Student: Which surface does the binder cover? The target is a thioredoxin domain-containing protein from Paniceae: MGCCGSSAVDDEEHLDYSAGKVTIIPDLRCWELKLNEASELGQTVVVKFSATWCGPCRNAAPVFAELSLKHSDLLFMSIDVDELPELVTQFDVRATPTFIFMRDKKEIDKLVGGNQEDLQKKFDPYCQQN

The starting binder is a nanobody, numbered sequentially along its chain: QVQLVESGGGLVQAGGSLRLSCAASGRTSGISSMGWFRQAPGKERESVAAIRWRNGRAHYADSVKGRFTISRDNSKNTVYLQMNSLKPEDTAVYYCAALQLHPGYMIEIDIYWGQGTQVTVSS

Tutor: It covers the target's Trp53 to Pro56, an acidic stretch around Pro85, and the following helix and loop through Thr96. Every structure and binding outcome here is computed, not measured.

Student: Binder Met106, in CDR3, rests against target Ala95. Would M106I disrupt binding?

Tutor: Yes, predicted binding is disrupted. No reliable pose emerges, so a poor fit for the branched side chain is only a guess.

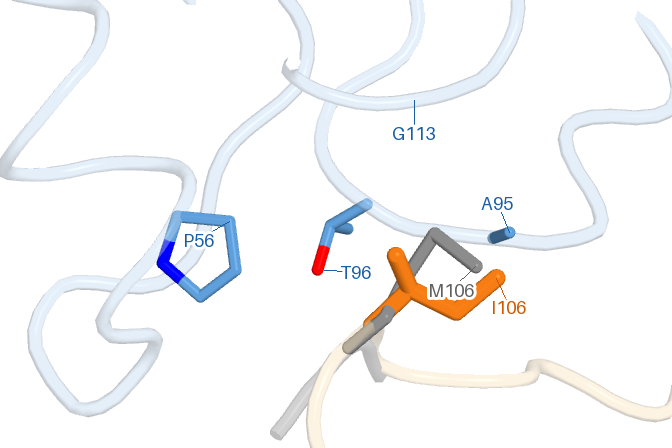
M106I near target Pro56 and Ala95, with the old side chain gray, the new one orange and target residues blue. Throughout, dashed lines are the polar contacts of just the one model drawn; the description keeps to bonds found in a majority of the models.

Student: Binder Tyr105 touches target Pro56, and Ile111 meets target Thr89, Asp92 and Arg94. Would Y105P, M106L and I111T together hurt the binder's grip?

Tutor: Yes, they should weaken it, by prediction. The pose is uncertain, though proline may constrain CDR3 unfavorably.

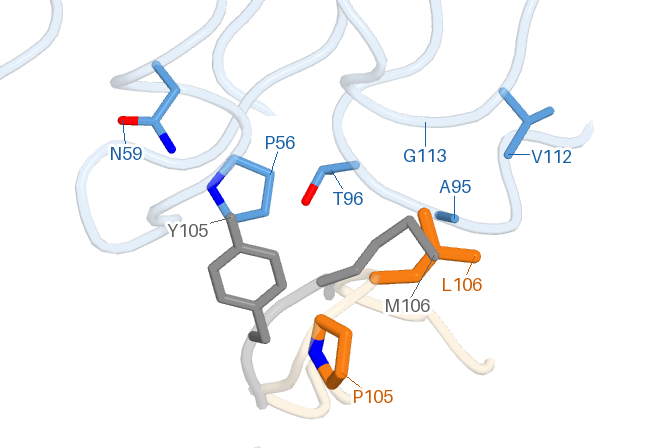
M106L and Y105P near target Pro56, Asn59 and Ala95.

Student: At two of those same contacts, does Y105H with I111L reduce affinity?

Tutor: Yes, it reduces computed affinity. Leucine keeps the hydrophobicity but changes the shape, which might matter; the new contacts are unresolved, and histidine could equally be responsible.

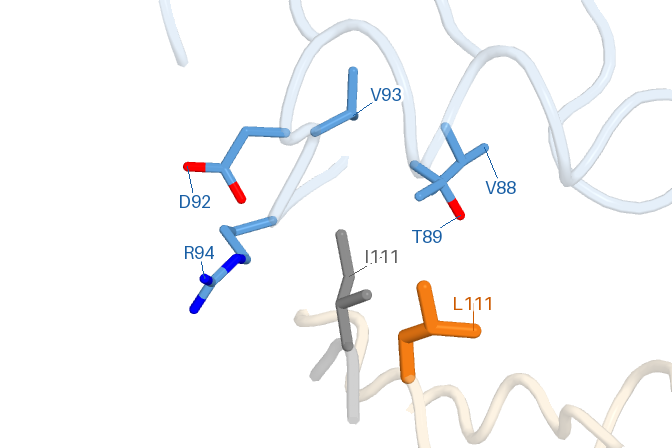
I111L near target Thr89, Asp92 and Arg94.

Student: Would I111S alone, facing target Thr89, Asp92 and Arg94, disrupt binding?

Tutor: Yes, modelled binding suffers. There is no dependable pose, but serine probably cannot cover the carbon-rich parts of those polar residues as isoleucine does.

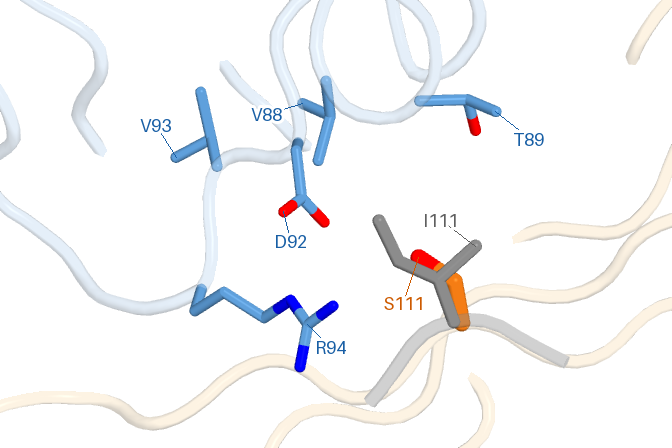
I111S beside target Thr89, Asp92 and Arg94.

Student: Binder Ser33 and Arg52 touch target Pro85, and Arg52 salt-bridges target Glu83. Binder Leu101 and Ile107 meet target Trp53. Would the S33D, R52S, L101Y and I107R variant hurt the grip?

Tutor: Yes, it is predicted to weaken binding greatly, leaving no clear pose. Aspartate near an acidic patch and arginine at a hydrophobic contact are both plausible costs.

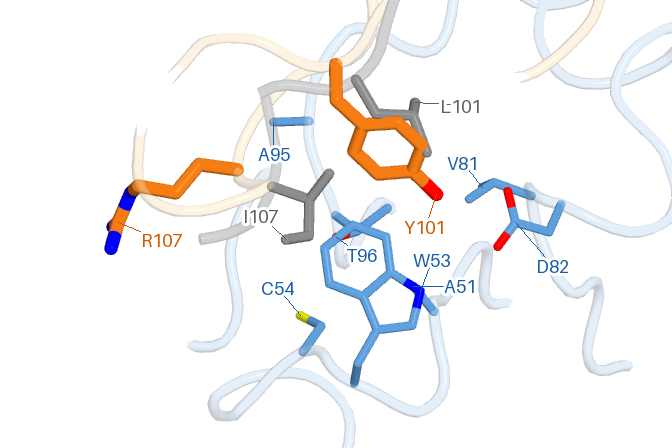
I107R and L101Y, laid onto the earlier design's pose, near target Trp53, Val81 and Thr96.

Student: Binder Ile107 also touches target Cys54 and Thr96, sharing a backbone hydrogen bond with the latter. Does I107Y with I111E reduce affinity?

Tutor: Yes, predicted affinity falls sharply. The contacts are unknown, but tyrosine may be too bulky, and target Asp92 may repel glutamate.

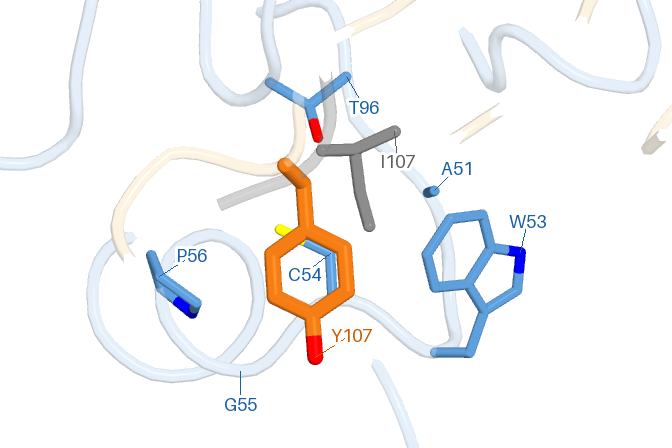
I107Y near target Trp53, Cys54 and Thr96.

Student: Binder His59 grazes target Glu83 and Glu86, while Glu108 grazes target Arg94 and Ala95. Would H59I, Y105F, I107V and E108P disrupt binding?

Tutor: Yes, computed binding worsens. With four substitutions and no trustworthy pose, the cause stays open.

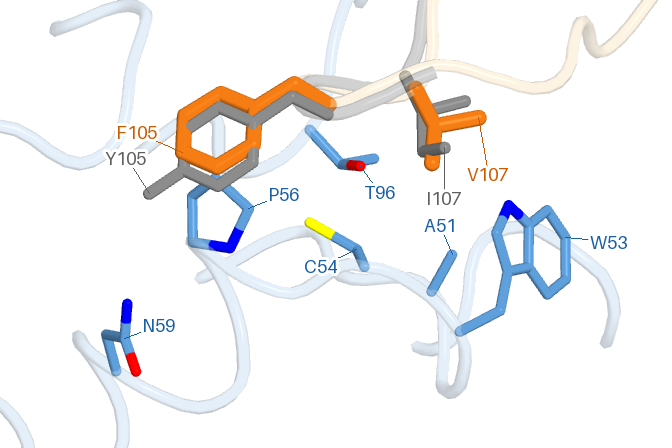
I107V and Y105F near target Trp53, Pro56 and Thr96.

Student: Binder Asp110 only brushes target Arg94. Would S33V, I107Q and D110H hurt the grip?

Tutor: Yes, weaker binding is expected. The placement is uncertain; long, polar glutamine may suit the space beside target Trp53 poorly.

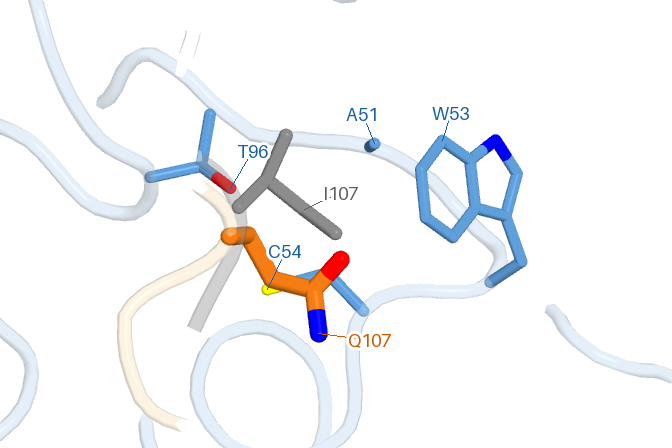
I107Q near target Trp53, Cys54 and Thr96.

Student: Staying beside target Trp53 and Arg94, does I107H with D110Y reduce affinity?

Tutor: Yes, it lowers modelled affinity, so the starting sequence remains the working design. No pose is secure, though a ring at binder position 107 may cause crowding.

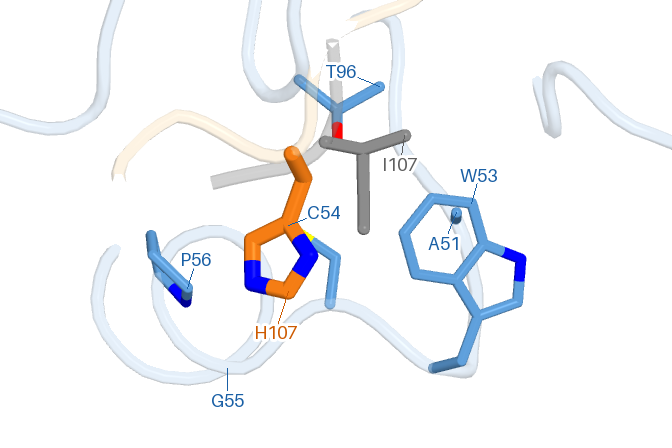
I107H near target Trp53, Pro56 and Thr96.

Student: Binder Leu101 lies against target Trp53. Would L101F disrupt binding?

Tutor: No, it enhances predicted binding and enters the working design. Phenylalanine keeps that contact and also reaches target Val81. Its broader ring probably covers this hydrophobic patch more fully.

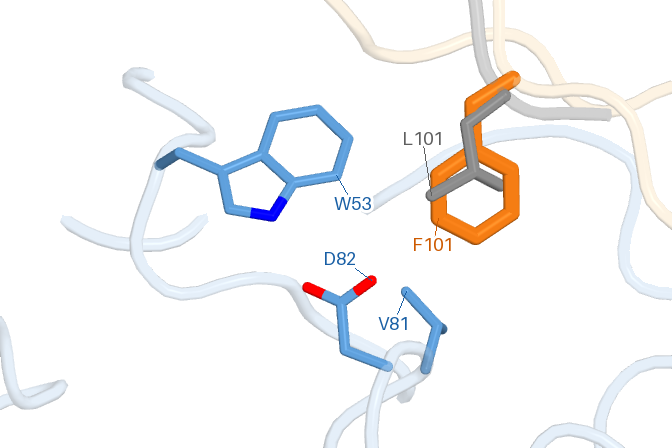
L101F near target Trp53, Val81 and Asp82.

Student: Binder Arg52 now touches and salt-bridges target Glu83, and Met106 meets target Ala95. Would R52M with M106E hurt the grip?

Tutor: No, the pair is predicted to improve it, and both carry forward. Met52 settles against target Pro85, and Glu106 against target Pro56. Nonpolar packing may compensate for the lost salt bridge, but neither substitution can take the credit alone.

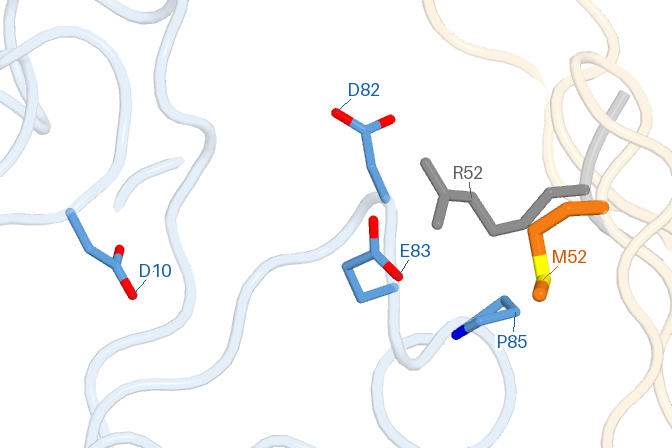
R52M near target Asp82, Glu83 and Pro85.

Student: Binder Leu99 contacts target Pro85 and Val88, while Glu108 skims target Arg94 and Ala95. Does L99F with E108D reduce affinity?

Tutor: Yes, computed affinity drops steeply, with no reliable pose. Phenylalanine may overfill leucine's space, although the shorter acid could contribute.

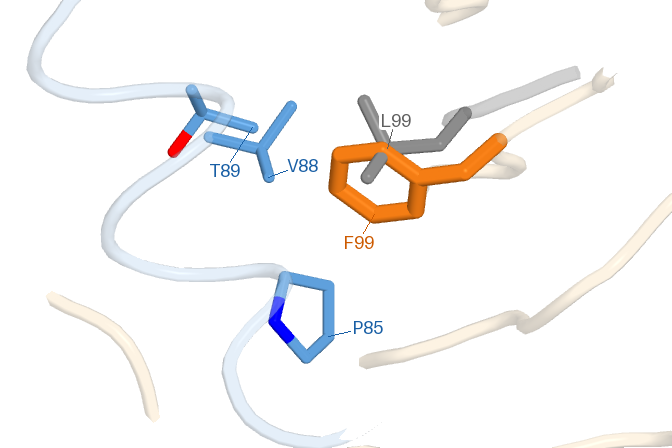
L99F near target Pro85, Val88 and Thr89.

Student: Binder Gly30 and Asn55 make no lasting contact; Ser33 meets target Pro85, and Ile107 meets target Trp53, Cys54 and Thr96. Would G30S, S33A, N55D and I107T disrupt binding?

Tutor: No, modelled binding strengthens, and all four join the working design. Thr107 loses the target Cys54 contact but keeps Trp53 and the backbone bond, adding another hydrogen bond to target Thr96. Ala33 still meets target Pro85, while Ser30 and Asp55 stay uninvolved. Binder Phe101 gains target Asp82 and binder Pro103 gains target Trp53, as binder Ser47 and Ala50 leave target Glu86. Threonine's hydroxyl on a compact, branched side chain may help, though its effect is not isolated.

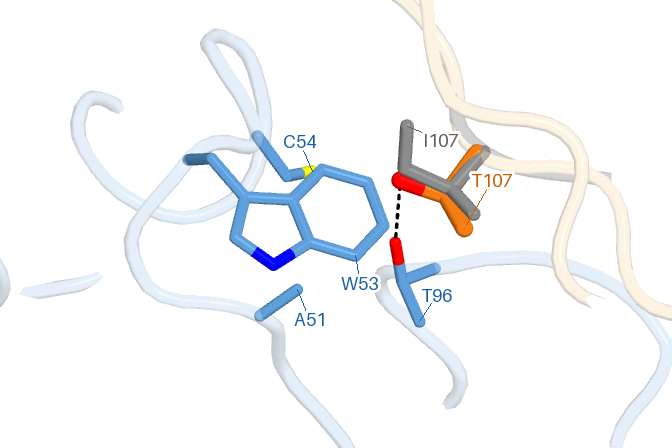
I107T near target Trp53, Cys54 and Thr96.

Student: Binder Ile111 still spans target Thr89, Asp92 and Arg94. Would I111T alone hurt the grip?

Tutor: Yes, it is expected to weaken binding. Threonine merely grazes target Thr89, and binder Ser47 and Ala50 replace Phe37 against target Glu86. Branching without isoleucine's nonpolar bulk seems insufficient here.

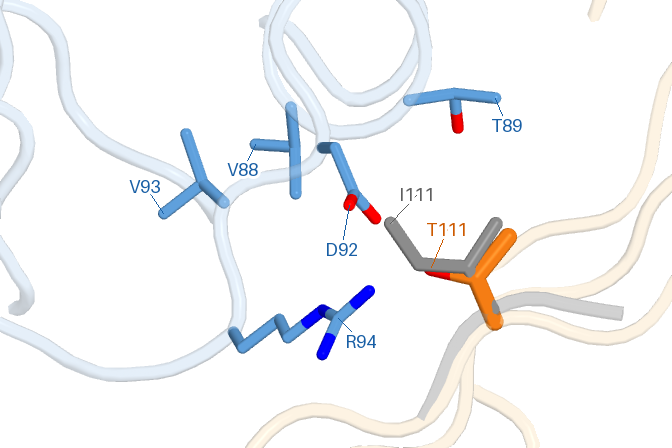
I111T near target Thr89, Asp92 and Arg94.

Student: Binder Arg57 salt-bridges target Glu83, and Glu108 brushes target Arg94. Does R57W with E108M reduce affinity?

Tutor: Yes, it reduces predicted affinity. Trp57 finds no stable partner, and Met108 only skims target Arg94 and Ala95. Binder Ile109 gains target Val93, but the lost salt bridge probably outweighs that.

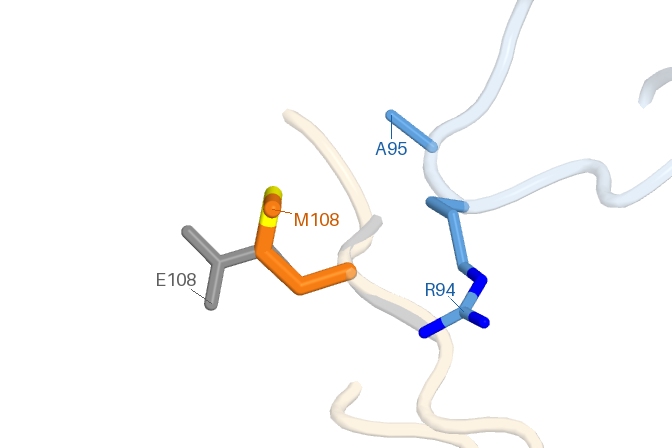
E108M near target Arg94 and Ala95.

Student: The binder's own Trp53 has no steady contact. Its Tyr105 now lies against target Gly55 and Pro56 and hydrogen-bonds to target Asn59, while Glu108 brushes target Arg94. Would W53F, Y105D and E108R disrupt binding?

Tutor: No, they enhance computed binding, and all are kept. Phe53 stays disengaged, Asp105 lightly touches target Cys54, Gly55 and Pro56, and Arg108 grazes target Arg94 and Ala95. These contacts do not explain the gain.

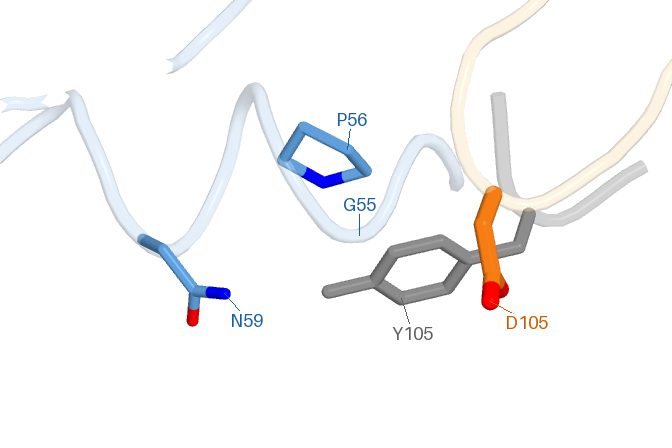
Y105D near target Gly55, Pro56 and Asn59.

Student: Binder Phe101 covers target Trp53 and Val81, and Ile111 keeps its usual partners. Would F101L with I111T hurt the grip?

Tutor: Yes, the modelled grip weakens. Leu101 retains only target Trp53, and Thr111 scarcely reaches target Thr89. Binder Ser47 regains target Glu86 and binder Asp62 salt-bridges target Arg29, but these apparently cannot replace the lost hydrophobic packing.

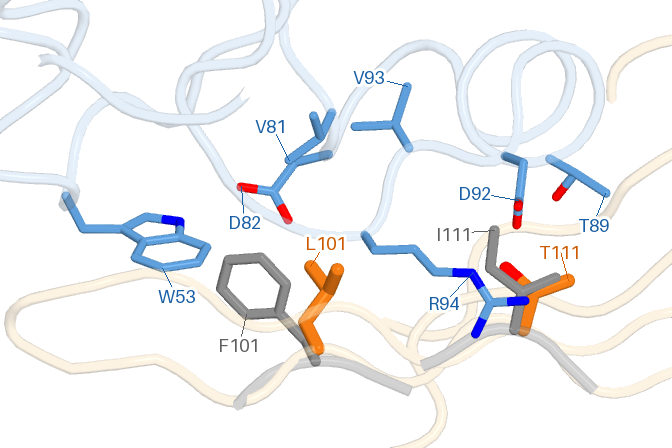
I111T and F101L near target Trp53, Val81, Thr89 and Arg94.

Student: Which design is best overall?

Tutor: The working design carrying G30S, S33A, R52M, W53F, N55D, L101F, Y105D, M106E, I107T and E108R. It is predicted to bind far better than the start, with a confidently modelled interface: QVQLVESGGGLVQAGGSLRLSCAASGRTSSISAMGWFRQAPGKERESVAAIMFRDGRAHYADSVKGRFTISRDNSKNTVYLQMNSLKPEDTAVYYCAALQFHPGDETRIDIYWGQGTQVTVSS

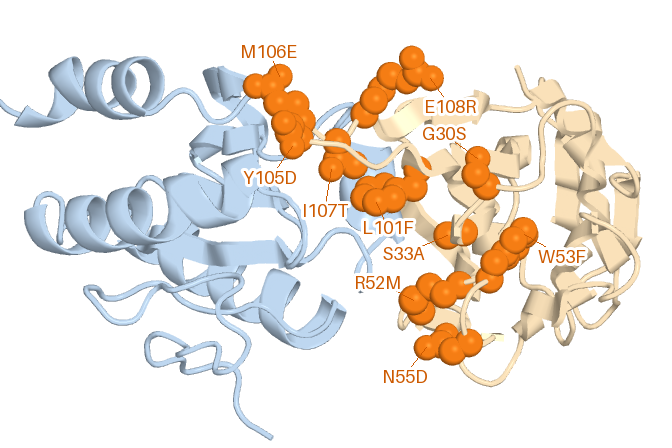
The final complex, with the target pale blue, the binder pale orange and side chains that differ from the start as orange spheres.

Student: What does this target want from a binder?

Tutor: The predictions favor well-fitted hydrophobic side chains in CDR3: Phe101 on target Trp53 and Val81, Leu99 on target Pro85 and Val88, and Ile111 across target Thr89, Asp92 and Arg94. Binder Thr107 and Ile109 hydrogen-bond to the backbone of target Thr96 and Arg94, respectively, with threonine adding a further bond.

Around that core, they favor binder Arg54 and Arg57 pairing with target Asp82 and Glu83, nonpolar binder Ala33 and Met52 on target Pro85, and the framework aromatics Phe37 and Trp113 on target Thr89.

They argue against small or polar residues at binder position 111. More tentatively, since those substitutions come in groups, they also disfavor long or ring-bearing side chains at 107, extra bulk at 99, and giving up Arg57.